Designing a minibinder against a bacterial sigma-70 factor

How can a small helical protein fit a surface where oily and charged side chains lie close together? Burying nonpolar surface is favorable, but burying a charge without a partner is costly. Here that problem is posed by a bacterial DNA-directed RNA polymerase sigma-70 factor. Every structure and binding effect described is predicted by computation, and none is measured.

Target sequence: MEPLEKDFLEILSQYNAMLHKICRLYRDHAEDREDLFQEIVFQLWKSYPDYKGDSKVSTWMYRIALNTALASFRKKTTTINYRTQLPDFAEESPSDEAAIRQERLFAVVKVLNDSEKALIALYFEELSYQQIAEITGINENYVGVKLNRIKTKIKTLLNK

Starting binder, 74 residues: SEEKEEDEKKIEERKRRYQKILEEKLSKIKSKKERKEFEKQFKKAAKFKIEMQKWINRKRRILKRIERGEDNNQ

In silico complex, binder last:
Amino acid sequence: MEPLEKDFLEILSQYNAMLHKICRLYRDHAEDREDLFQEIVFQLWKSYPDYKGDSKVSTWMYRIALNTALASFRKKTTTINYRTQLPDFAEESPSDEAAIRQERLFAVVKVLNDSEKALIALYFEELSYQQIAEITGINENYVGVKLNRIKTKIKTLLNK
Amino acid sequence: SEEKEEDEKKIEERKRRYQKILEEKLSKIKSKKERKEFEKQFKKAAKFKIEMQKWINRKRRILKRIERGEDNNQ
């Protein structure tokens, strides 16, 4: 076994539970969870040679897992929409004023850095700080500190 | 909350619209095999669109609470 492969497998083994929790967040059925898990492992392996240790390995892993889950969802929706001719519903109810307000709210999230985006994405799933800590491997108190800083940053940007 | 209830009402309405579209499309497919495959793919696509909209709704509600200073979820 190549040294790089051995290192990757050890890391994967250590954070296996985190990856499975992410799969449960985004897939309802066991077969779909297994498919997502395999895709996540593939994306992690593909990216591992380029991982420079700029962040904790758990942070790097959960960012790739989240991006994979959401990218797979977007790709699958696009493909199915084309083949099944599903209408692309714009939600009808927003007035021009409500649509502008919603766009302003979402634009603030785009300003966040990748680490902040990944953490706030779990918060948007309405998970408790304890649940987020369990998924990411980050200490619960530190999750709270980071999320409070992100929420304060968002509030400031929305009220300027 | 009222906004959450309104969001859920619209999700159910969207599900009903997808079901109506599915029934219309199926009536135009004569092969039983092709109808079965189309229904399978259509339901997968509709489910993904519904889950995406639920995610958007949650994000919007949480951002509004943060804006108002009312978001203290731990």

Each candidate modifies the working design, the best so far. Substituted residues always belong to the binder, and the residues they touch belong to the target.

1. Problem: I21 touches target P87 and F89, R58 pairs with E125, and E67 pairs with R104. Is I21E+R58F+E67D predicted to bind more strongly or weakly than the starting design? Solution: Far more weakly. No reliable complex emerges, possibly because a nonpolar contact and salt bridges are disturbed together.

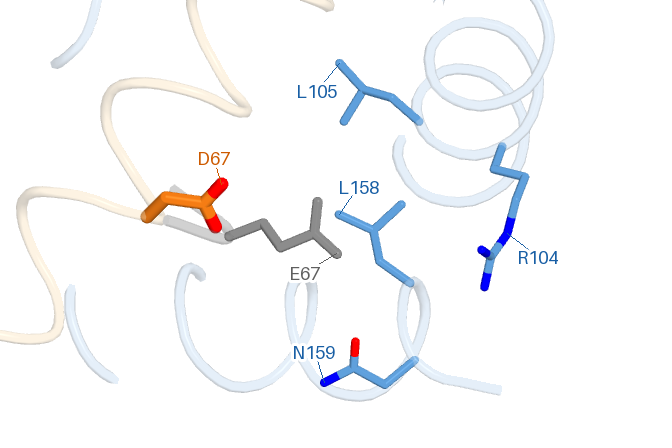
E67D near target R104 and L158, with the old side chain gray, the new one orange and target residues blue. Dashes in these pictures mark polar contacts in a single prediction; the discussion ignores those that don't recur across predictions.

2. Problem: Y18 rests on target L86 and F89, E51 grazes F73, and L63 sits among L105, F106, V109, F124 and I154. Is Y18F+E51P+L63A harmful or helpful to predicted binding? Solution: Very harmful, apparently. The binder cannot be placed confidently. Proline may disrupt the second helix, and alanine may leave a hydrophobic gap.

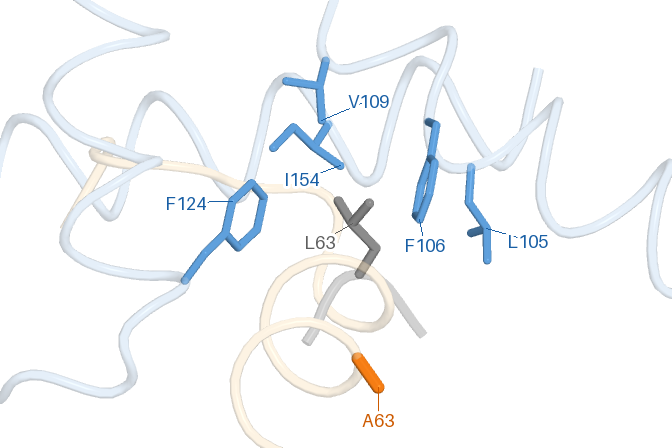
L63A, overlaid on the earlier pose, near target L105, F124 and I154.

3. Problem: K9 has no lasting partner, I56 touches target F106, and K59 lies against F106 and F124. Is K9E+I56L+K59M worth pursuing? Solution: Yes, it is predicted to bind far better and becomes the working design. L56 adds Q102, M59 keeps both rings, and the binder shifts, bringing its F48 onto target A17 and H20. Uncharged methionine plausibly suits the rings better than lysine, though no substitution is tested alone.

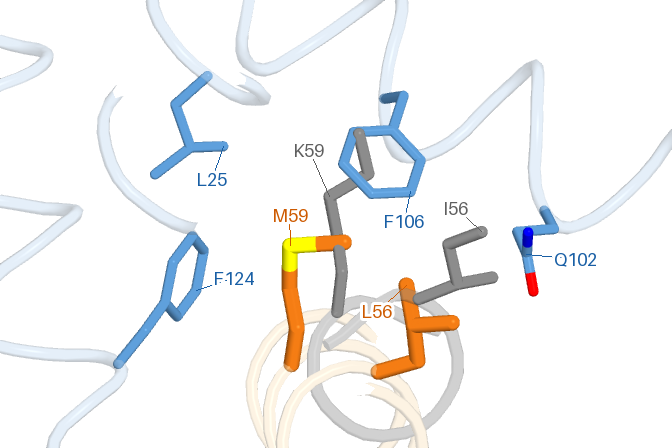
K59M and I56L near target Q102, F106 and F124.

4. Problem: M52 touches target A17 and K21, R58 bonds to E125 and the F124 backbone, and E67 meets L158. Should M52L+R58K+E67F be a stronger or weaker binder? Solution: Much weaker, by prediction, with no dependable pose. Lysine may fail to reproduce arginine's several hydrogen bonds, but the cause is unresolved.

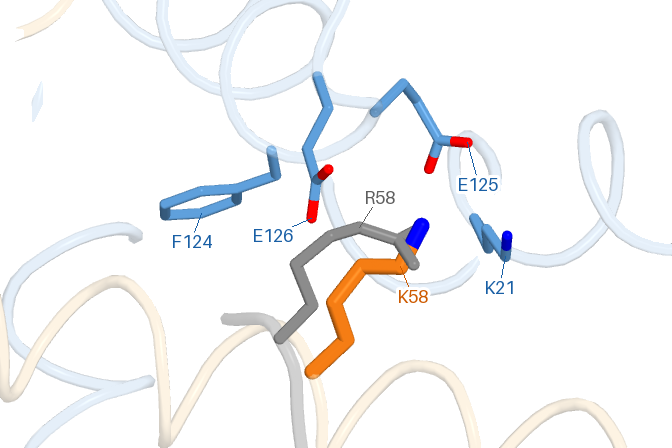
R58K near target F124, E125 and E126.

5. Problem: R14 pairs with target E91, A46 brushes F89, and W55 spans K21, R24, L25 and F106. Does R14M+A46P+W55R harm or help modelled binding? Solution: It apparently harms it greatly. M14 meets F89, P46 meets L86, and R55 pairs with E125, while binder F48 leaves target A17 and H20. Losing the broad ring or kinking the helix could explain the shifted pose.

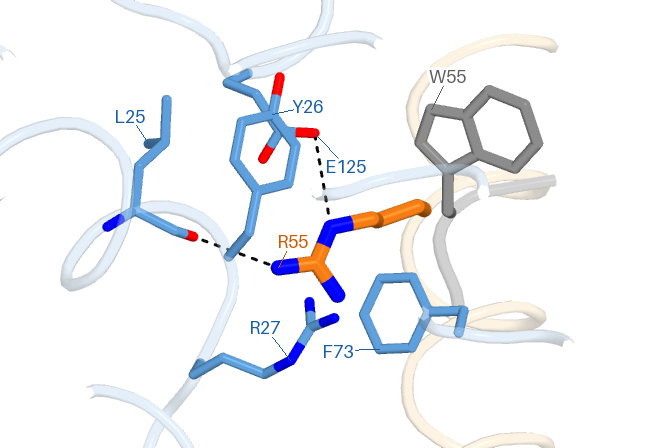
W55R near target L25, F73 and E125, with the old binder overlaid on the new pose.

6. Problem: Y18 touches target F89 and E91, F42 touches F89, and L56 meets Q102 and F106. Is Y18H+F42I+L56F worth pursuing? Solution: No, its predicted binding is worse. H18 keeps both partners, I42 adds P87, and F56 adds L105, while binder K49 packs less on target E91. These contacts do not clearly explain the decline.

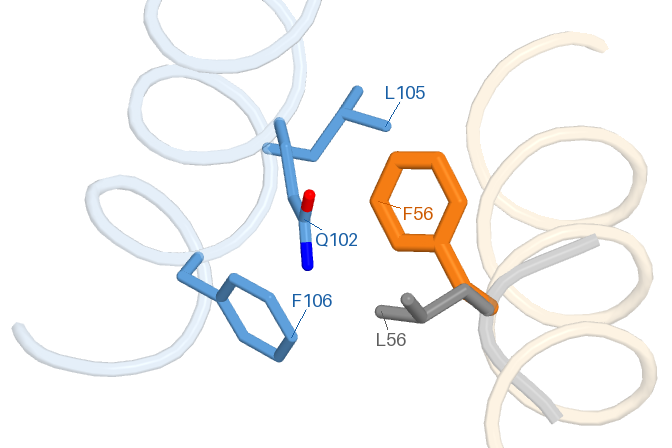
L56F near target Q102, L105 and F106.

7. Problem: Y18 hydrogen-bonds to target E91, A45 lies against L86 and P87, and F48 covers A17 and H20. Is Y18F+A45T+F48N expected to strengthen or weaken binding? Solution: Weaken it sharply. No trustworthy placement results. The missing hydroxyl, crowding at 45 or the lost ring at 48 could each contribute.

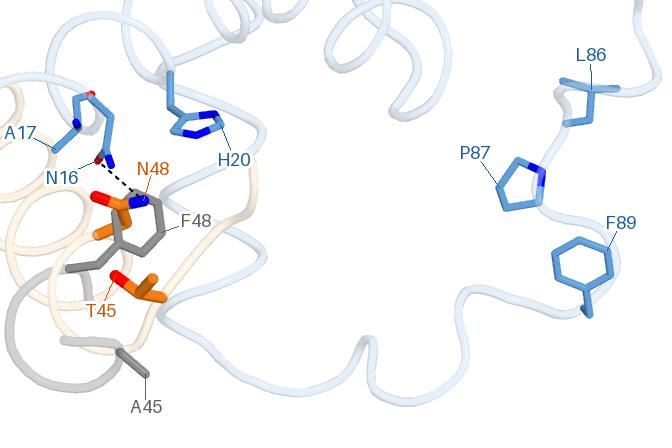
F48N and A45T near target A17, H20, L86 and P87.

8. Problem: Y18 contacts target F89 and E91, L56 contacts Q102 and F106, and E67 contacts L158. Is Y18H+L56V+E67D harmful or helpful? Solution: Very harmful to computed binding. H18 retains its partners, but V56 loses F106 and D67 only skims K155. The shorter side chains at 56 and 67 probably lack the reach.

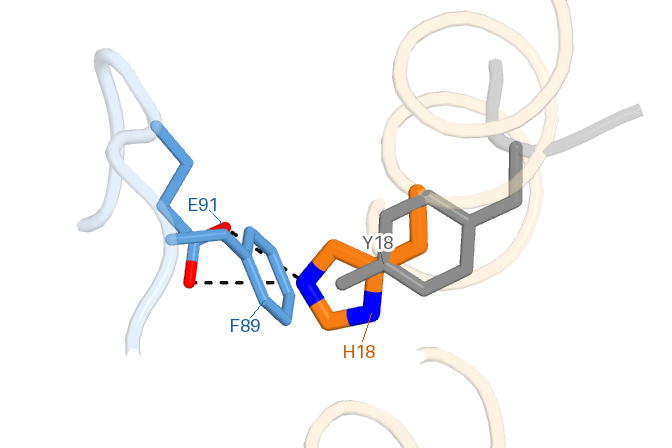
Y18H near target F89 and E91.

9. Problem: K49 pairs with target E91, I62 touches Y123 and F124, and N73, in the tail, hydrogen-bonds to Y129 and K151. Does K49R+I62V+N73E merit pursuit? Solution: No, it is predicted to bind worse. V62 keeps both rings, R49 loses the salt bridge, and E73 loses the hydrogen bonds. The missing polar contacts may be responsible.

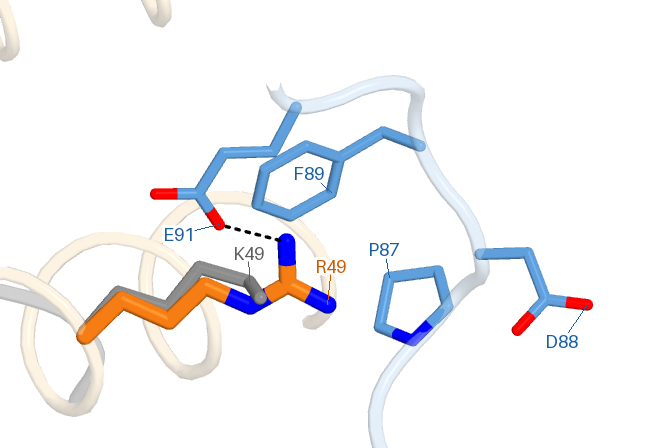
K49R near target F89 and E91.

10. Problem: L63 touches target L105, F124 and I154, E67 touches L158, and G69 grazes K155. Is L63I+E67D+G69E a stronger or weaker binder in the model? Solution: Far weaker. I63 keeps only I154, D67 pairs with K155, E69 finds no partner, and binder M59 loses target F106. The new salt bridge seemingly cannot repay the lost hydrophobic packing.

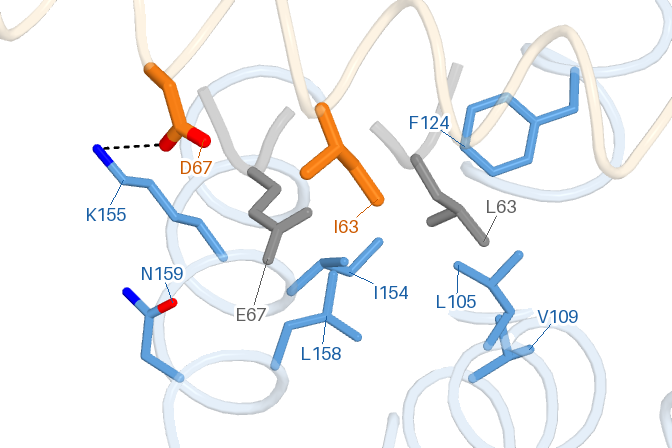
L63I and E67D near target L105, F124, I154 and K155.

11. Problem: R17 pairs with target E92, F48 covers A17 and H20, and N73 bonds to Y129 and K151. Is R17K+F48S+N73E harmful or helpful to predicted binding? Solution: Harmful, apparently. K17 keeps the salt bridge, but S48 scarcely reaches the target and E73 disengages, making those two the likelier causes.

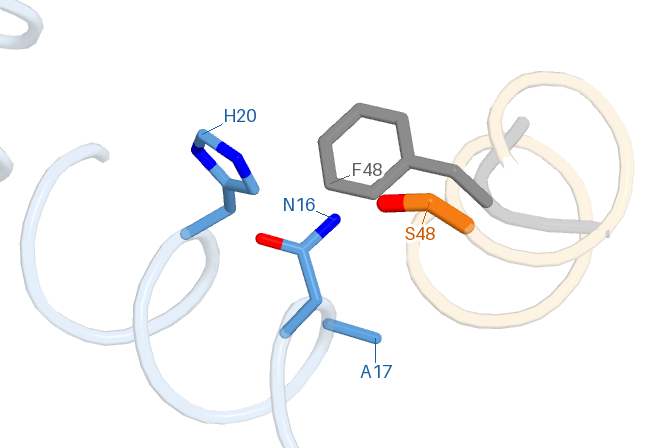
F48S near target N16, A17 and H20.

12. Problem: E6 and N57 lack steady contacts, while R17 lies against and pairs with target E92. Is E6K+R17K+N57Y worth pursuing? Solution: Yes, it is predicted to bind better and becomes the working design. K6 and Y57 remain unengaged, K17 only brushes E91 and E92, and binder M52 gains target H20. The contacts offer little explanation.

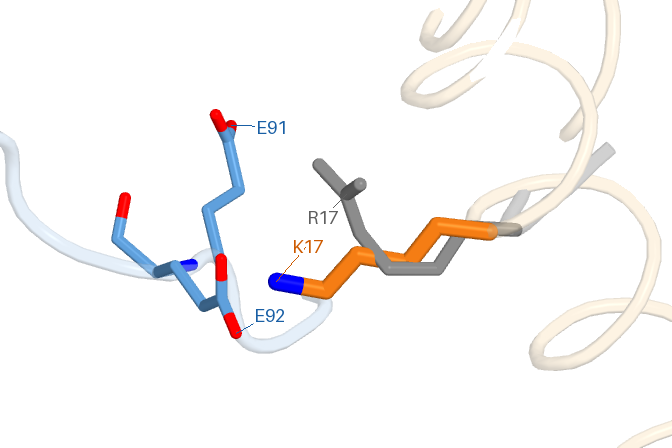
R17K near target E91 and E92.

13. Problem: A46 grazes target F89, while K54 and K64 have no regular partners. Is A46M+K54R+K64R expected to bind more strongly or weakly? Solution: Neither; it is about on par with the working design, which stays. None of the new side chains engages the target, and small gains and losses elsewhere may cancel.

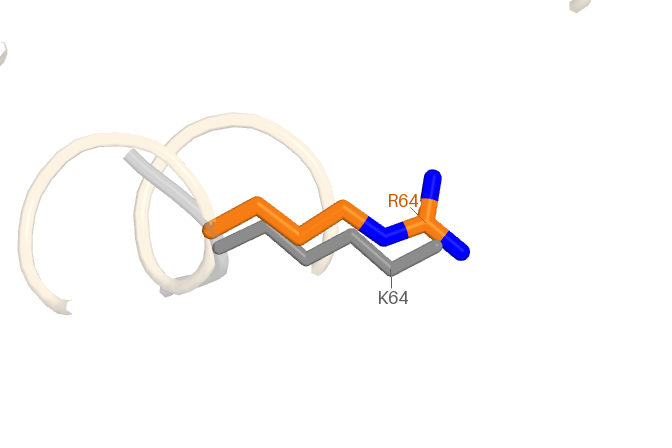
K64R, with no target residue close enough to draw.

14. Problem: I21 touches target F89, N72 skims Y123 and K151, and W55 spans K21, R24, L25 and F106 while hydrogen-bonding to E125. Does I21T+W55Y+N72I harm or help? Solution: It greatly harms predicted binding. T21 disengages and I72 meets K151 and K155. Y55 touches K21, F124 and E125 but loses the other partners and the hydrogen bond, suggesting that tyrosine cannot fill tryptophan's place.

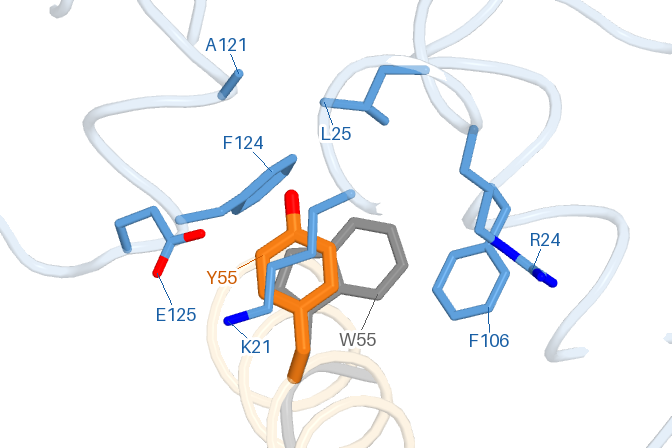
W55Y near target K21, R24, L25, F106 and E125.

15. Problem: Y18 and K49 both engage target F89 and E91, and L63 touches L105, F124 and I154. Is Y18W+K49Q+L63F worth pursuing? Solution: Not for binding, which is predicted to be about unchanged, so the working design stays. W18 keeps only F89, Q49 hardly reaches the target, and F63 adds V108 and L158. Extra hydrophobic packing may offset the lost bonds to E91.

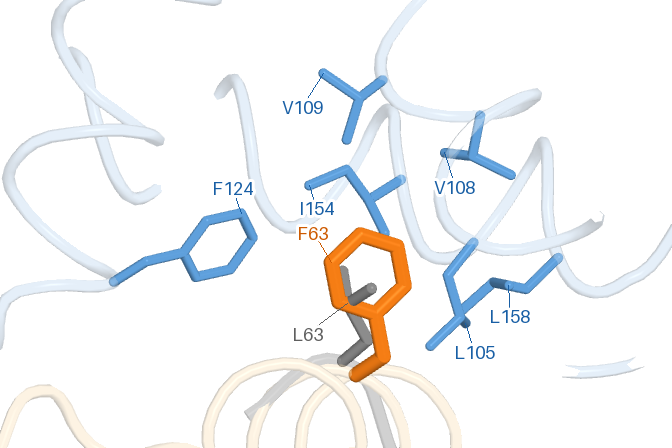
L63F near target L105, V108, F124, I154 and L158.

16. Problem: F42 rests on target F89, A46 brushes it, and I66 lies against K151, I154 and K155. Should F42M+A46Y+I66D be a stronger or weaker binder? Solution: Far weaker, by prediction, without a credible pose. Despite the nearby lysines, aspartate may suit this spot poorly because isoleucine probably packs against their carbon stems. Bulk at 46 could also interfere.

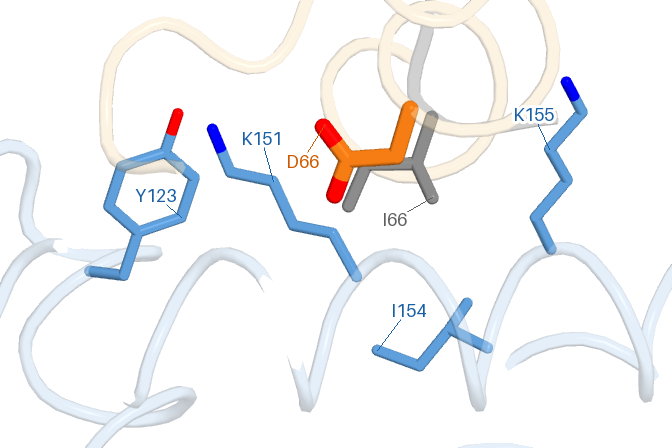
I66D, overlaid on the earlier pose, near target K151, I154 and K155.

17. Problem: F38, K43 and K54 sit on the second helix without lasting target contacts. Is F38R+K43L+K54R harmful or helpful to computed binding? Solution: Helpful, apparently, and it becomes the working design. The new side chains stay unengaged, but binder K25, F48 and E51 gain target F89, T84 and A17, respectively. The benefit is presumably indirect.

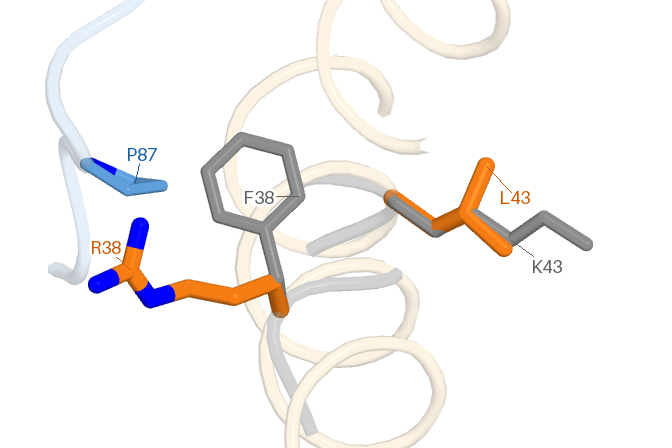
F38R and K43L, shown with target P87.

18. Problem: K25 touches target F89, M59 covers L105, F106 and F124, and L63 meets L105, F124 and I154. Is K25L+M59F+L63V worth pursuing? Solution: No, it is predicted to bind far worse. Binder L25 disengages, F59 adds V109, V63 trades I154 for L158, and binder R58 loses its salt bridge to target E125 while gaining one to E126. Redistributing bulk may seat the helix less well.

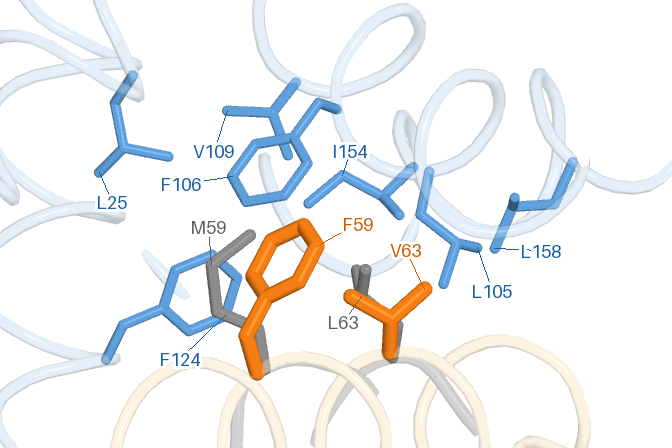
M59F and L63V near target L105, F106, F124 and I154.

The best design is candidate 17, which carries E6K+K9E+R17K+F38R+K43L+K54R+I56L+N57Y+K59M. It has a confidently modelled interface and is predicted to bind far better than the start.

Final sequence: SEEKEKDEEKIEERKRKYQKILEEKLSKIKSKKERKEREKQFLKAAKFKIEMQRWLYRMRRILKRIERGEDNNQ

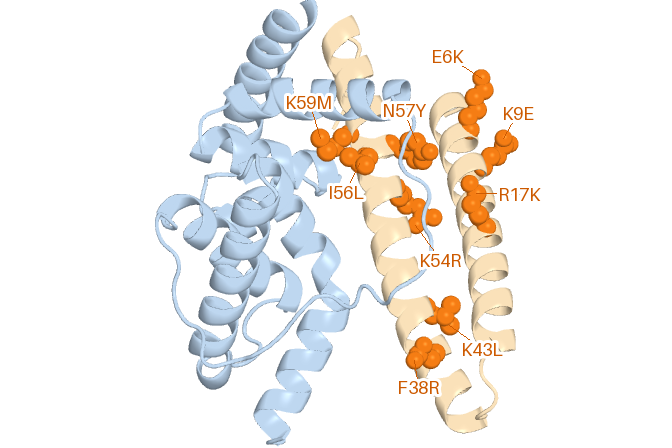
The final complex, with the target pale blue, the binder pale orange and substituted side chains as orange spheres.

The predictions favor a helix that lays nonpolar side chains along target L105, F106, F124 and I154: leucine at binder position 56, methionine at 59, isoleucine at 62 and 66, and leucine or perhaps phenylalanine at 63. They also favor rings at binder F48, over target A17 and H20, and binder W55, over target K21, R24 and L25. Around this core, binder R58 pairs with target E125, binder E67 reaches target L158, and binder Y18, F42 and K49 hold the target loop bearing F89 and E91.

Because substitutions come in groups, individual preferences remain inferences. On the binder, the predictions argue against proline within the second helix, small or beta-branched residues at 56 and 63, smaller residues at 48, charge at 59 or 66, glutamate at 73, and replacing W55, R58 or E67.